The starting design is a nanobody (VHH) that sits across a patch of helices and strands on its target, a YHS domain-containing protein from Burkholderiaceae. All structures and outcomes here are model predictions, so experiments might show different effects on binding.

Target sequence: MARNQRDTPPLKDGEYWATCKERSPMAAILNGHGAVFPQSRMTVRDGWAYFMRDGKEVWRCNARYAAFNFTIQDA

Starting nanobody: QVQLQESGGGLVQAGGSLRLSCAASGSISGIFNAGWYRQAPGKQRELVAHSFSDGSTYYADSVKGRFTISRDNAKNTVYLQMNSLKPEDTAVYYCNAQIPSRDVPNERYWGQGTQVTVSS

The predicted pose of the binder on its target:
């Protein structure tokens, strides 16, 4: 059952791995997650989720959005 | 607020070229992922090309080698150079962009579209 994004608990500030739920680069692009595909490091700070690859920021978004739309693991 | 405006469409003979522009207005950060989509009458909208903020790109197989996406970050503008146009490229072309925001969910911004018609 899909949860409402507003009801998803906020992630604590910290370091994570974020993995796309999409199974292909095209699907990820169509859903607006292409910069993260297939996965990236993610830093959560002050309501932002910063997506990092090779030490560079490739994207950022609202942290609640990230918690709902990606598979998140502690780094 | 962000608004996107496409331009550069028109009528062109098969084998010809067109360059589409998508100008973004509003407060734009340094992270800007953008793409071009197209929709022909009676068909679903399809991804044509995508430009990531790190400079990498993605193209649909049907346009590889003929279309080139590029950007000018100083002008907040994304371009689609369309060469070797074919009648099957006839469609309304839409720009889509992602602009990061802490306060707004990750919604994609769309332009109103520009018509491309390729005659044989």
């Amino acid at each position: 059952m899909a949860r409402n994004q507003r009801d998803t608990p906020p992630l604590k500030d910290g370091e994570y791995w974020a993995t796309c739920k999409e199974r292909s680069p095209m699907a990820a692009i169509l859903n607006g997650h292409g910069a993260v595909f297939p996965q990236s490091r993610m830093t959560v700070r002050d309501g932002w989720a910063y997506f990092m690859r090779d030490g560079k920021e490739v994207w950022r978004c609202n942290a609640r959005y990230a918690a709902f739309n990606f598979t998140i693991q502690d780094a | 607020q962000v608004q996107l405006q496409e331009s550069g469409g028109g009528l062109v003979q098969a084998g010809g070229s067109l360059r589409l522009s998508c100008a973004a207005s509003g407060s734009i950060s340094g992270i800007f992922n953008a793409g071009w989509y197209r929709q022909a009458p009676g068909k679903q909208r399809e991804l044509v090309a995508h430009s990531f903020s790190d400079g990498s790109t993605y193209y649909a197989d049907s346009v590889k080698g003929r279309f080139t996406i590029s950007r000018d970050n100083a002008k907040n503008t994304v371009y689609l150079q369309m060469n070797s146009l074919k009648p099957e490229d006839t469609a309304v072309y839409y720009c889509n962009a992602q602009i990061p925001s802490r306060d707004v969910p990750n919604e994609r911004y769309w332009g109103q579209g520009t018509q491309v018609t390729v005659s044989s």

Numbering is sequential along each chain, and residues belong to the nanobody unless labelled as the target's. On the helical side, Phe52 and Tyr58 of CDR2 gather around target Ile29. On the strand side, Ile31 of CDR1 rests against target Glu57 and Trp59. CDR3 spans both, reaching target Leu30, Trp48 and Tyr65. This design is the first parent sequence, the best so far, on which edits are made.

Round 1, Tyr58Gly/Arg102Lys, is predicted to be severely damaging. Tyr58 covered target Met26 and Ile29, while Arg102 in CDR3 lay against target Trp48 and hydrogen-bonded to the backbone of target Asp46. The variant cannot be placed reliably, and either the lost ring or the lost guanidinium group could be responsible.

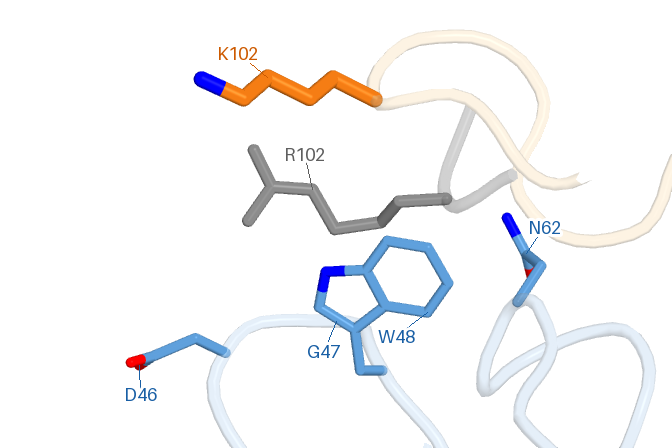
Arg102Lys is overlaid on the parent's pose, with the old side chain gray, the new one orange, and target Asp46, Gly47, Trp48 and Asn62 blue. The close-ups each come from a single predicted structure, whose polar contacts are dashed; the discussion ignores those that don't recur across predictions.

In round 2, Phe52Trp is expected to hurt badly. Phe52 fitted against target Ile29, Gly34 and Ala35, and no convincing complex emerges with tryptophan. The larger indole may not fit so close to the helical backbone.

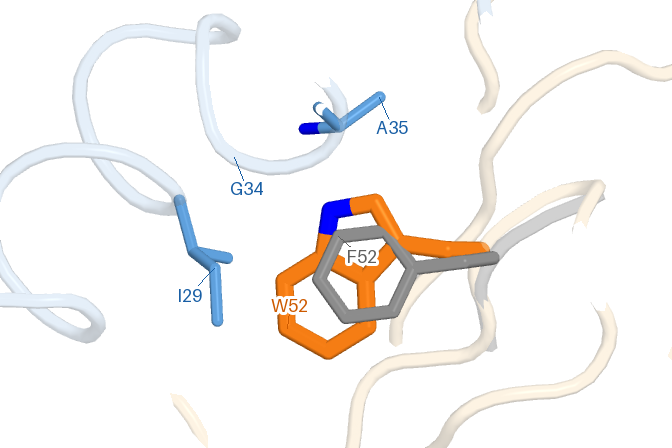
Phe52Trp is overlaid on the parent's pose beside target Ile29, Gly34 and Ala35.

Round 3 brings Gly30Arg/Ser53Ala, predicted to be tolerated but without gain, so the parent sequence stays. Arg30 gives CDR1 a new salt bridge to target Glu57 but approaches the like charge of target Arg60. In CDR2, Ala53 trades a hydrogen bond to the backbone of target Val58 for nonpolar contact with that residue. These gains and costs may cancel.

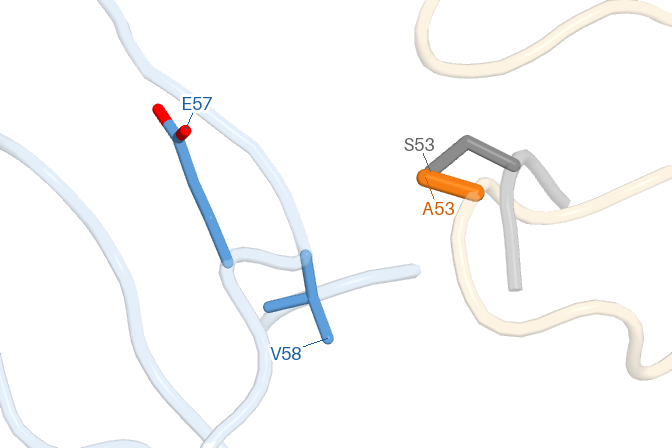
Ser53Ala is shown with target Glu57 and Val58.

Asn33Ile/Arg108Gly, in round 4, is predicted to be highly damaging. Asn33 of CDR1 only grazed target Ala35, Val58 and Trp59, and Arg108 of CDR3 hydrogen-bonded to the backbone of target Leu30. Both polar side chains are gone and the binding mode becomes uncertain, but their effects cannot be separated.

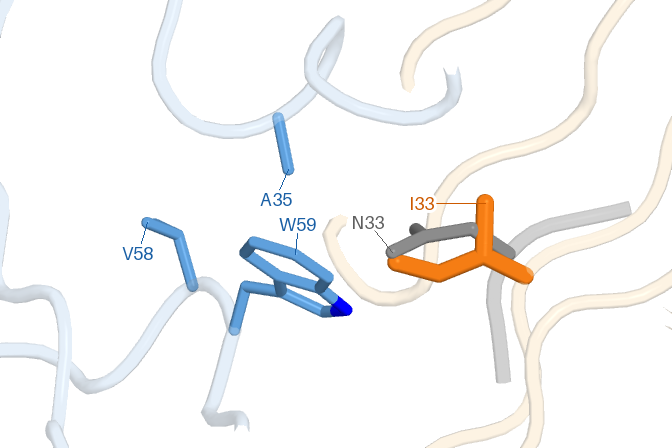
Asn33Ile is laid onto the parent's pose near target Ala35, Val58 and Trp59.

Round 5 tries Asn33Ser/Asn106Ile, which is expected to hurt greatly. Asn106 in CDR3 touched target Trp59 and hydrogen-bonded to target Tyr65. Isoleucine's side chain cannot make that bond, and serine shortens the reach of position 33. Either might explain why no dependable pose is found.

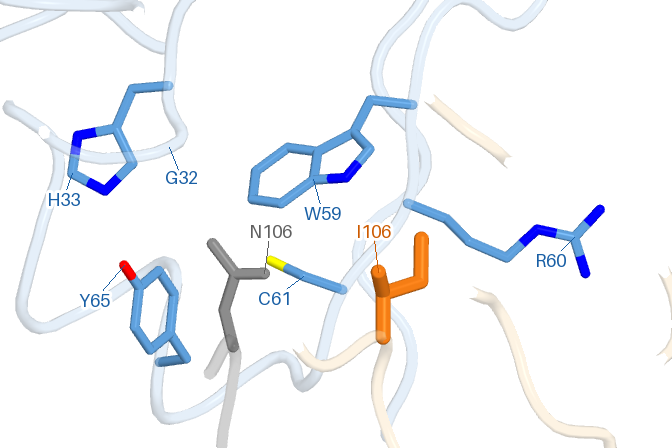
Asn106Ile is laid onto the parent's pose among target residues including Trp59 and Tyr65.

In round 6, Ser53Pro is predicted to be very damaging. The serine's hydrogen bond to target Val58 gives way to an uncertain placement of the whole nanobody. Since alanine was tolerated in round 3, proline's constraint on the backbone is a likelier cause than the missing hydroxyl.

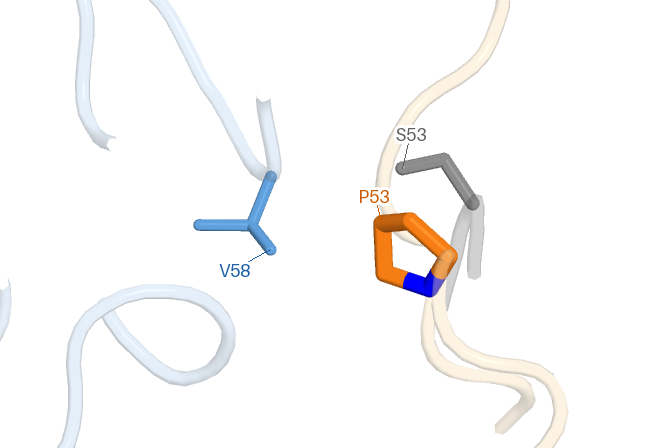
Ser53Pro appears beside target Val58.

Round 7 tries Phe52Leu/Asn106Trp, which is predicted to be advantageous. Leu52 keeps contact with target Ile29 and Gly34 while releasing target Ala35. Position 106 moves from target Trp59 and Tyr65 to lie against target Asn31 and Gly32, hydrogen-bonding to the backbone of that asparagine.

Elsewhere, Asp54 gains a salt bridge to target Arg53, Asn33 settles against target Trp59, and Gln98 shifts its hydrogen bond from the backbone of target Gly32 to that of target Ile29. Framework residues Tyr37 and Leu47 lose their helical contacts. A smaller side chain in CDR2 and a larger one in CDR3 seem to reseat the nanobody, though neither can take sole credit. Both edits enter the parent sequence.

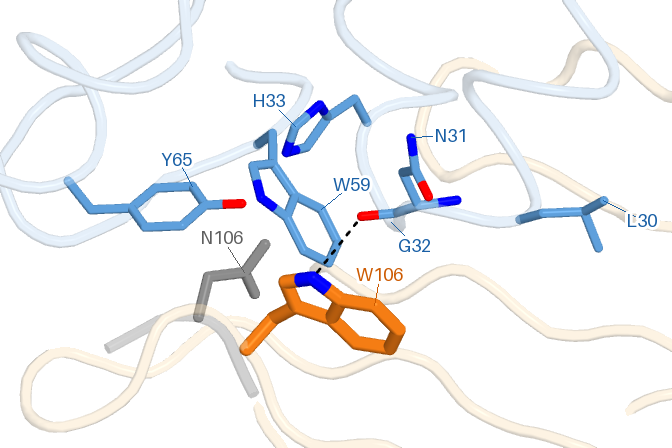
Asn106Trp is shown with target residues including Asn31, Gly32, Trp59 and Tyr65.

Asp54Glu/Pro100Leu, in round 8, is expected to hurt severely. Asp54 in CDR2 paired with target Arg53, and Pro100 in CDR3 rested on target Trp59 and Arg60. The variant has no trustworthy pose. A longer acid could misalign the salt bridge, or losing proline could loosen CDR3.

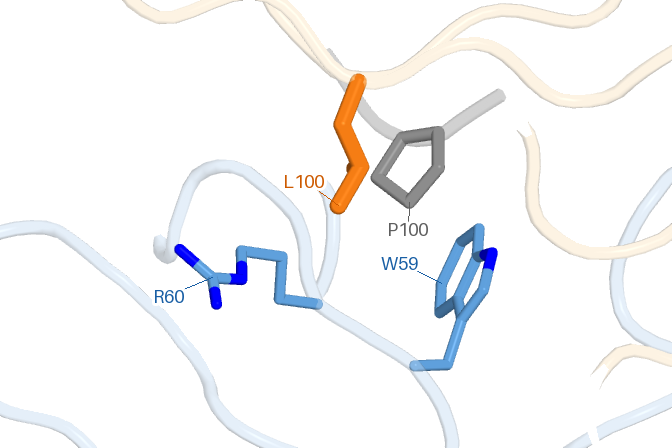
Pro100Leu is overlaid on the parent's pose beside target Trp59 and Arg60.

Round 9, Ile31Tyr, is predicted to be strongly damaging. Isoleucine lay against target Glu57 and Trp59, whereas the tyrosine variant finds no clear seat. A long, rigid ring may be too bulky for this strand surface.

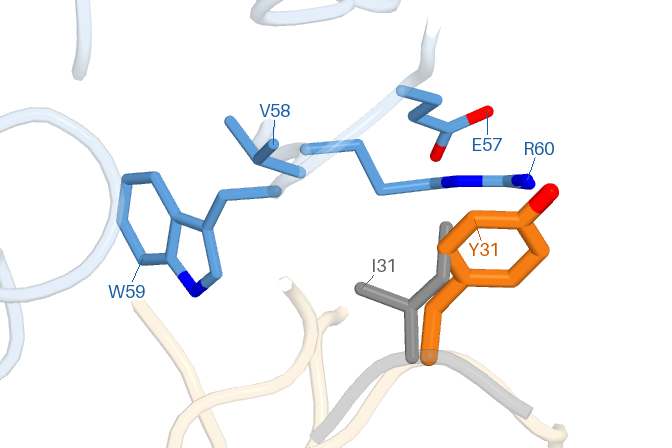
Ile31Tyr is laid onto the parent's pose along target Glu57 to Arg60.

Ile31Met, in round 10, is predicted to be tolerated, leaving the parent sequence unchanged. Methionine keeps the isoleucine's contacts and adds target Val58, while Trp106 loses its hydrogen bond to target Asn31. A flexible nonpolar chain apparently adapts where tyrosine cannot.

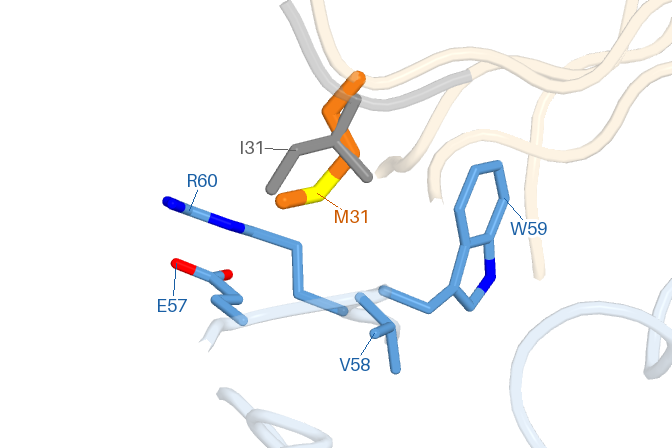
Ile31Met is shown along target Glu57 to Arg60.

In round 11, Pro105Gly is expected to help. Proline leaned on target Tyr65, and glycine only brushes that area, but other residues gain. Ser101 forms a backbone-to-backbone hydrogen bond with target Asn62, Trp106 hydrogen-bonds to target Tyr65, and Tyr37 regains target Leu30. Glycine's freedom probably lets CDR3 settle more closely, and the edit is carried forward.

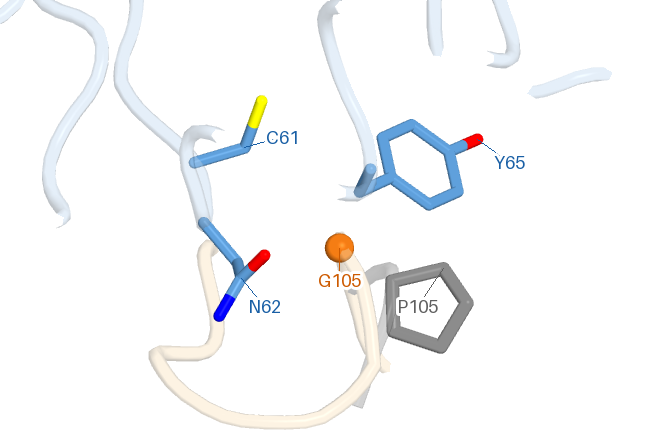
Pro105Gly appears with target Cys61, Asn62 and Tyr65.

Round 12 tests Ser53Ala alone, which is expected neither to help nor to hurt and is not kept. The hydrogen bond to target Val58 is replaced by contact with target Trp59, suggesting that a small side chain serves here with or without a hydroxyl.

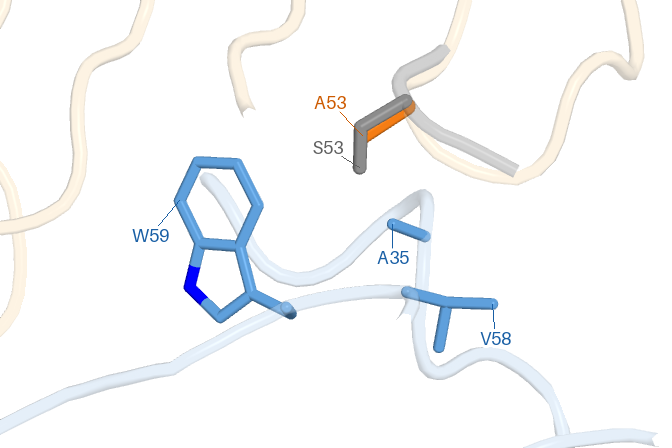
Ser53Ala is shown near target Ala35, Val58 and Trp59.

Round 13, Gly30Arg/Glu107Lys, is predicted to be heavily damaging. Unlike glycine, Arg30 engages target Glu57, through a salt bridge and a bond to its backbone, but it again nears target Arg60. Ile31 and Asn33 lose their strand contacts as Phe32 moves in. Position 107 in CDR3 makes no lasting contact before or after. The CDR1 rearrangement or the charge reversal could be at fault, and since Arg30 was tolerated in another setting in round 3, it cannot simply be blamed.

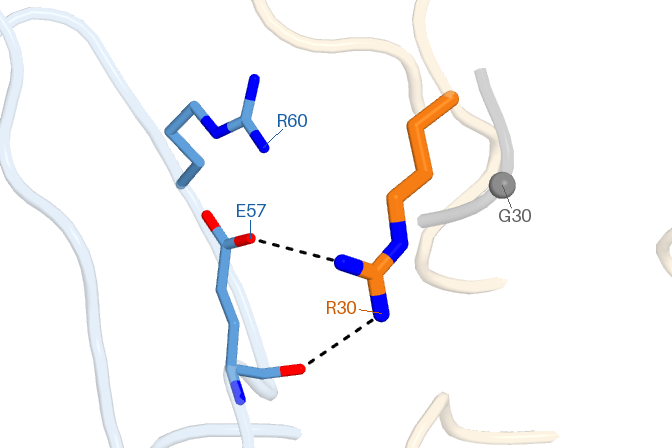
Gly30Arg is shown with target Glu57 and Arg60.

In round 14, Tyr58Phe is predicted to be tolerated, with no gain to carry forward. The ring still covers target Met26 and Ile29, although Trp106 no longer lies against target Tyr65. The ring at position 58 thus seems to matter more than its hydroxyl.

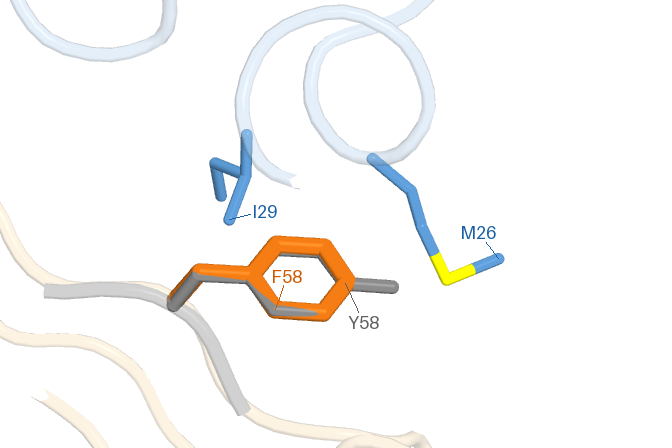
Tyr58Phe appears beside target Met26 and Ile29.

Asn33Ser, alone in round 15, is expected to hurt substantially. Serine loses the asparagine's contact with target Trp59, Pro100 leaves that residue too, and Ser101 loses its bond to target Asn62. New contacts elsewhere, including Leu47 with target Met26, do not appear to compensate. Asn33 may therefore help position the wider interface.

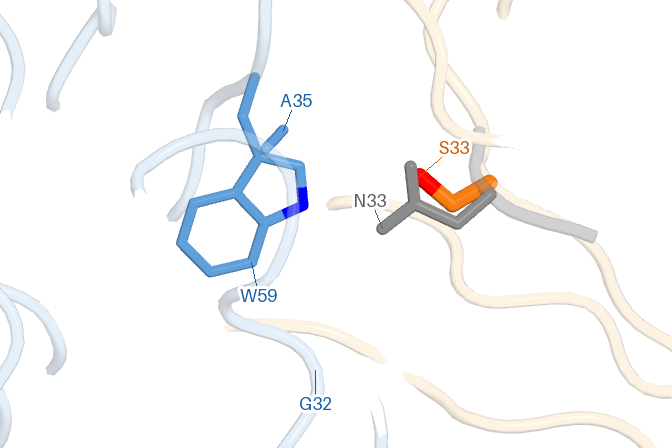
Asn33Ser is shown with target Gly32, Ala35 and Trp59.

Round 16 brings Phe32Ile/Tyr58Pro, predicted to be severely damaging. Phe32 in CDR1 only skimmed target Trp59, while Tyr58 covered target Met26 and Ile29. As in round 1, removing the ring at position 58 accompanies an unreliable pose, though again a second edit clouds the cause.

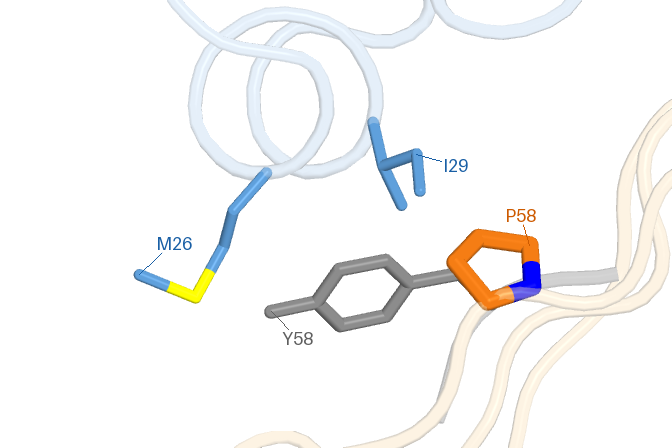
Tyr58Pro is overlaid on the parent's pose beside target Met26 and Ile29.

In round 17, Ser53Pro on the current parent sequence is expected to hurt, though less drastically than in round 6. Proline loses the hydrogen bond and only grazes target Ala35 and Val58. Its neighbours shift as well, with Leu52 leaving target Ile29 and Tyr58 leaving target Met26, consistent with a distorted CDR2.

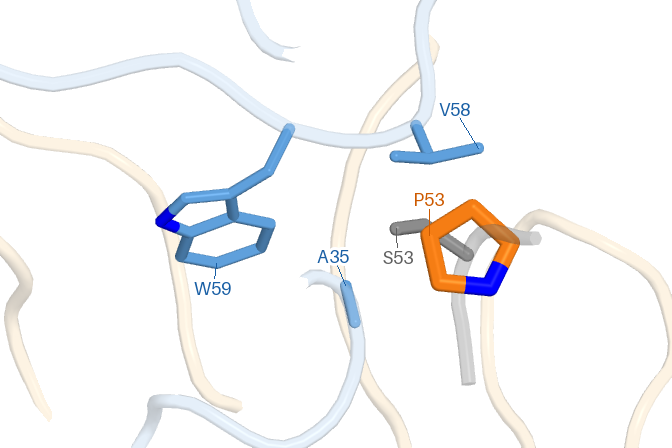
Ser53Pro is shown near target Ala35, Val58 and Trp59.

Round 18, Val104Gly, is predicted to be tolerated but no better, and is not kept. Valine in CDR3 hardly reached target Tyr65, whereas glycine makes a backbone-to-backbone hydrogen bond with target Asn62. Gly105 also bonds to target Trp59, but Trp106 loses target Tyr65 and Leu52 loses target Ile29, which may offset the gains.

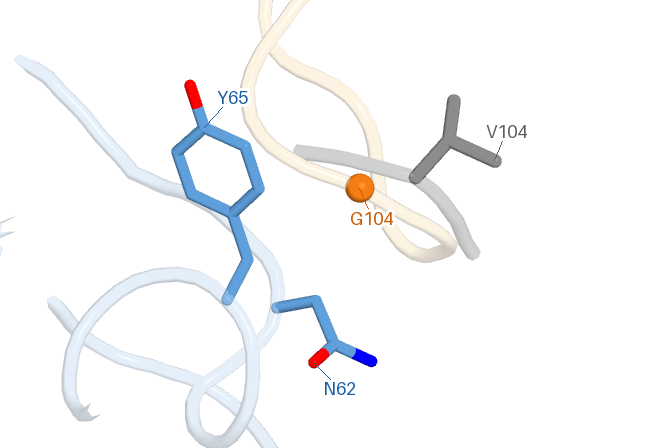
Val104Gly appears with target Asn62 and Tyr65.

The best design overall carries Phe52Leu/Pro105Gly/Asn106Trp. It is predicted to be a large improvement on the start, with a confidently modelled interface.

Final nanobody: QVQLQESGGGLVQAGGSLRLSCAASGSISGIFNAGWYRQAPGKQRELVAHSLSDGSTYYADSVKGRFTISRDNAKNTVYLQMNSLKPEDTAVYYCNAQIPSRDVGWERYWGQGTQVTVSS

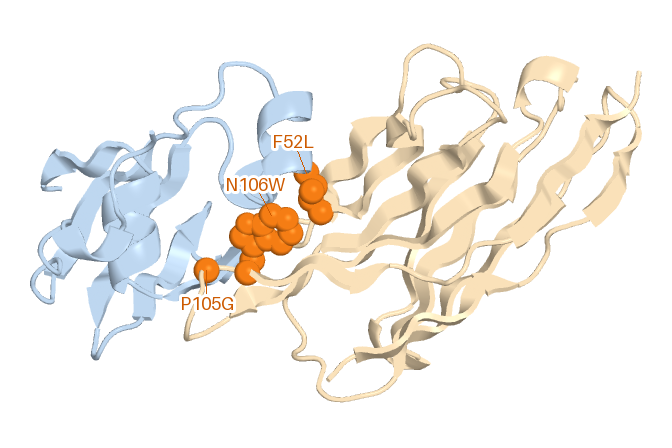
The final complex shows the target in pale blue and the nanobody in pale orange, with Phe52Leu/Pro105Gly/Asn106Trp as orange spheres.

The predictions favor a binder that covers target Met26 and Ile29 with an aromatic ring at position 58, supported by a moderately sized nonpolar residue at 52. Leucine there works together with tryptophan at 106, which lies over target Asn31, Gly32 and Tyr65, while glycine at 105 seems to help CDR3 make backbone bonds with target Asn62. Along the strand around target Trp59, they favor isoleucine or methionine at 31, asparagine at 33, and serine or alanine at 53. Asp54, Pro100, Arg102 and Arg108 supply a salt bridge, packing and bonds to the target backbone, and look worth keeping, although each was changed only alongside another edit. The predictions argue against tyrosine at 31, serine at 33, tryptophan at 52 and proline at 53 and, less certainly, against removing the ring at 58.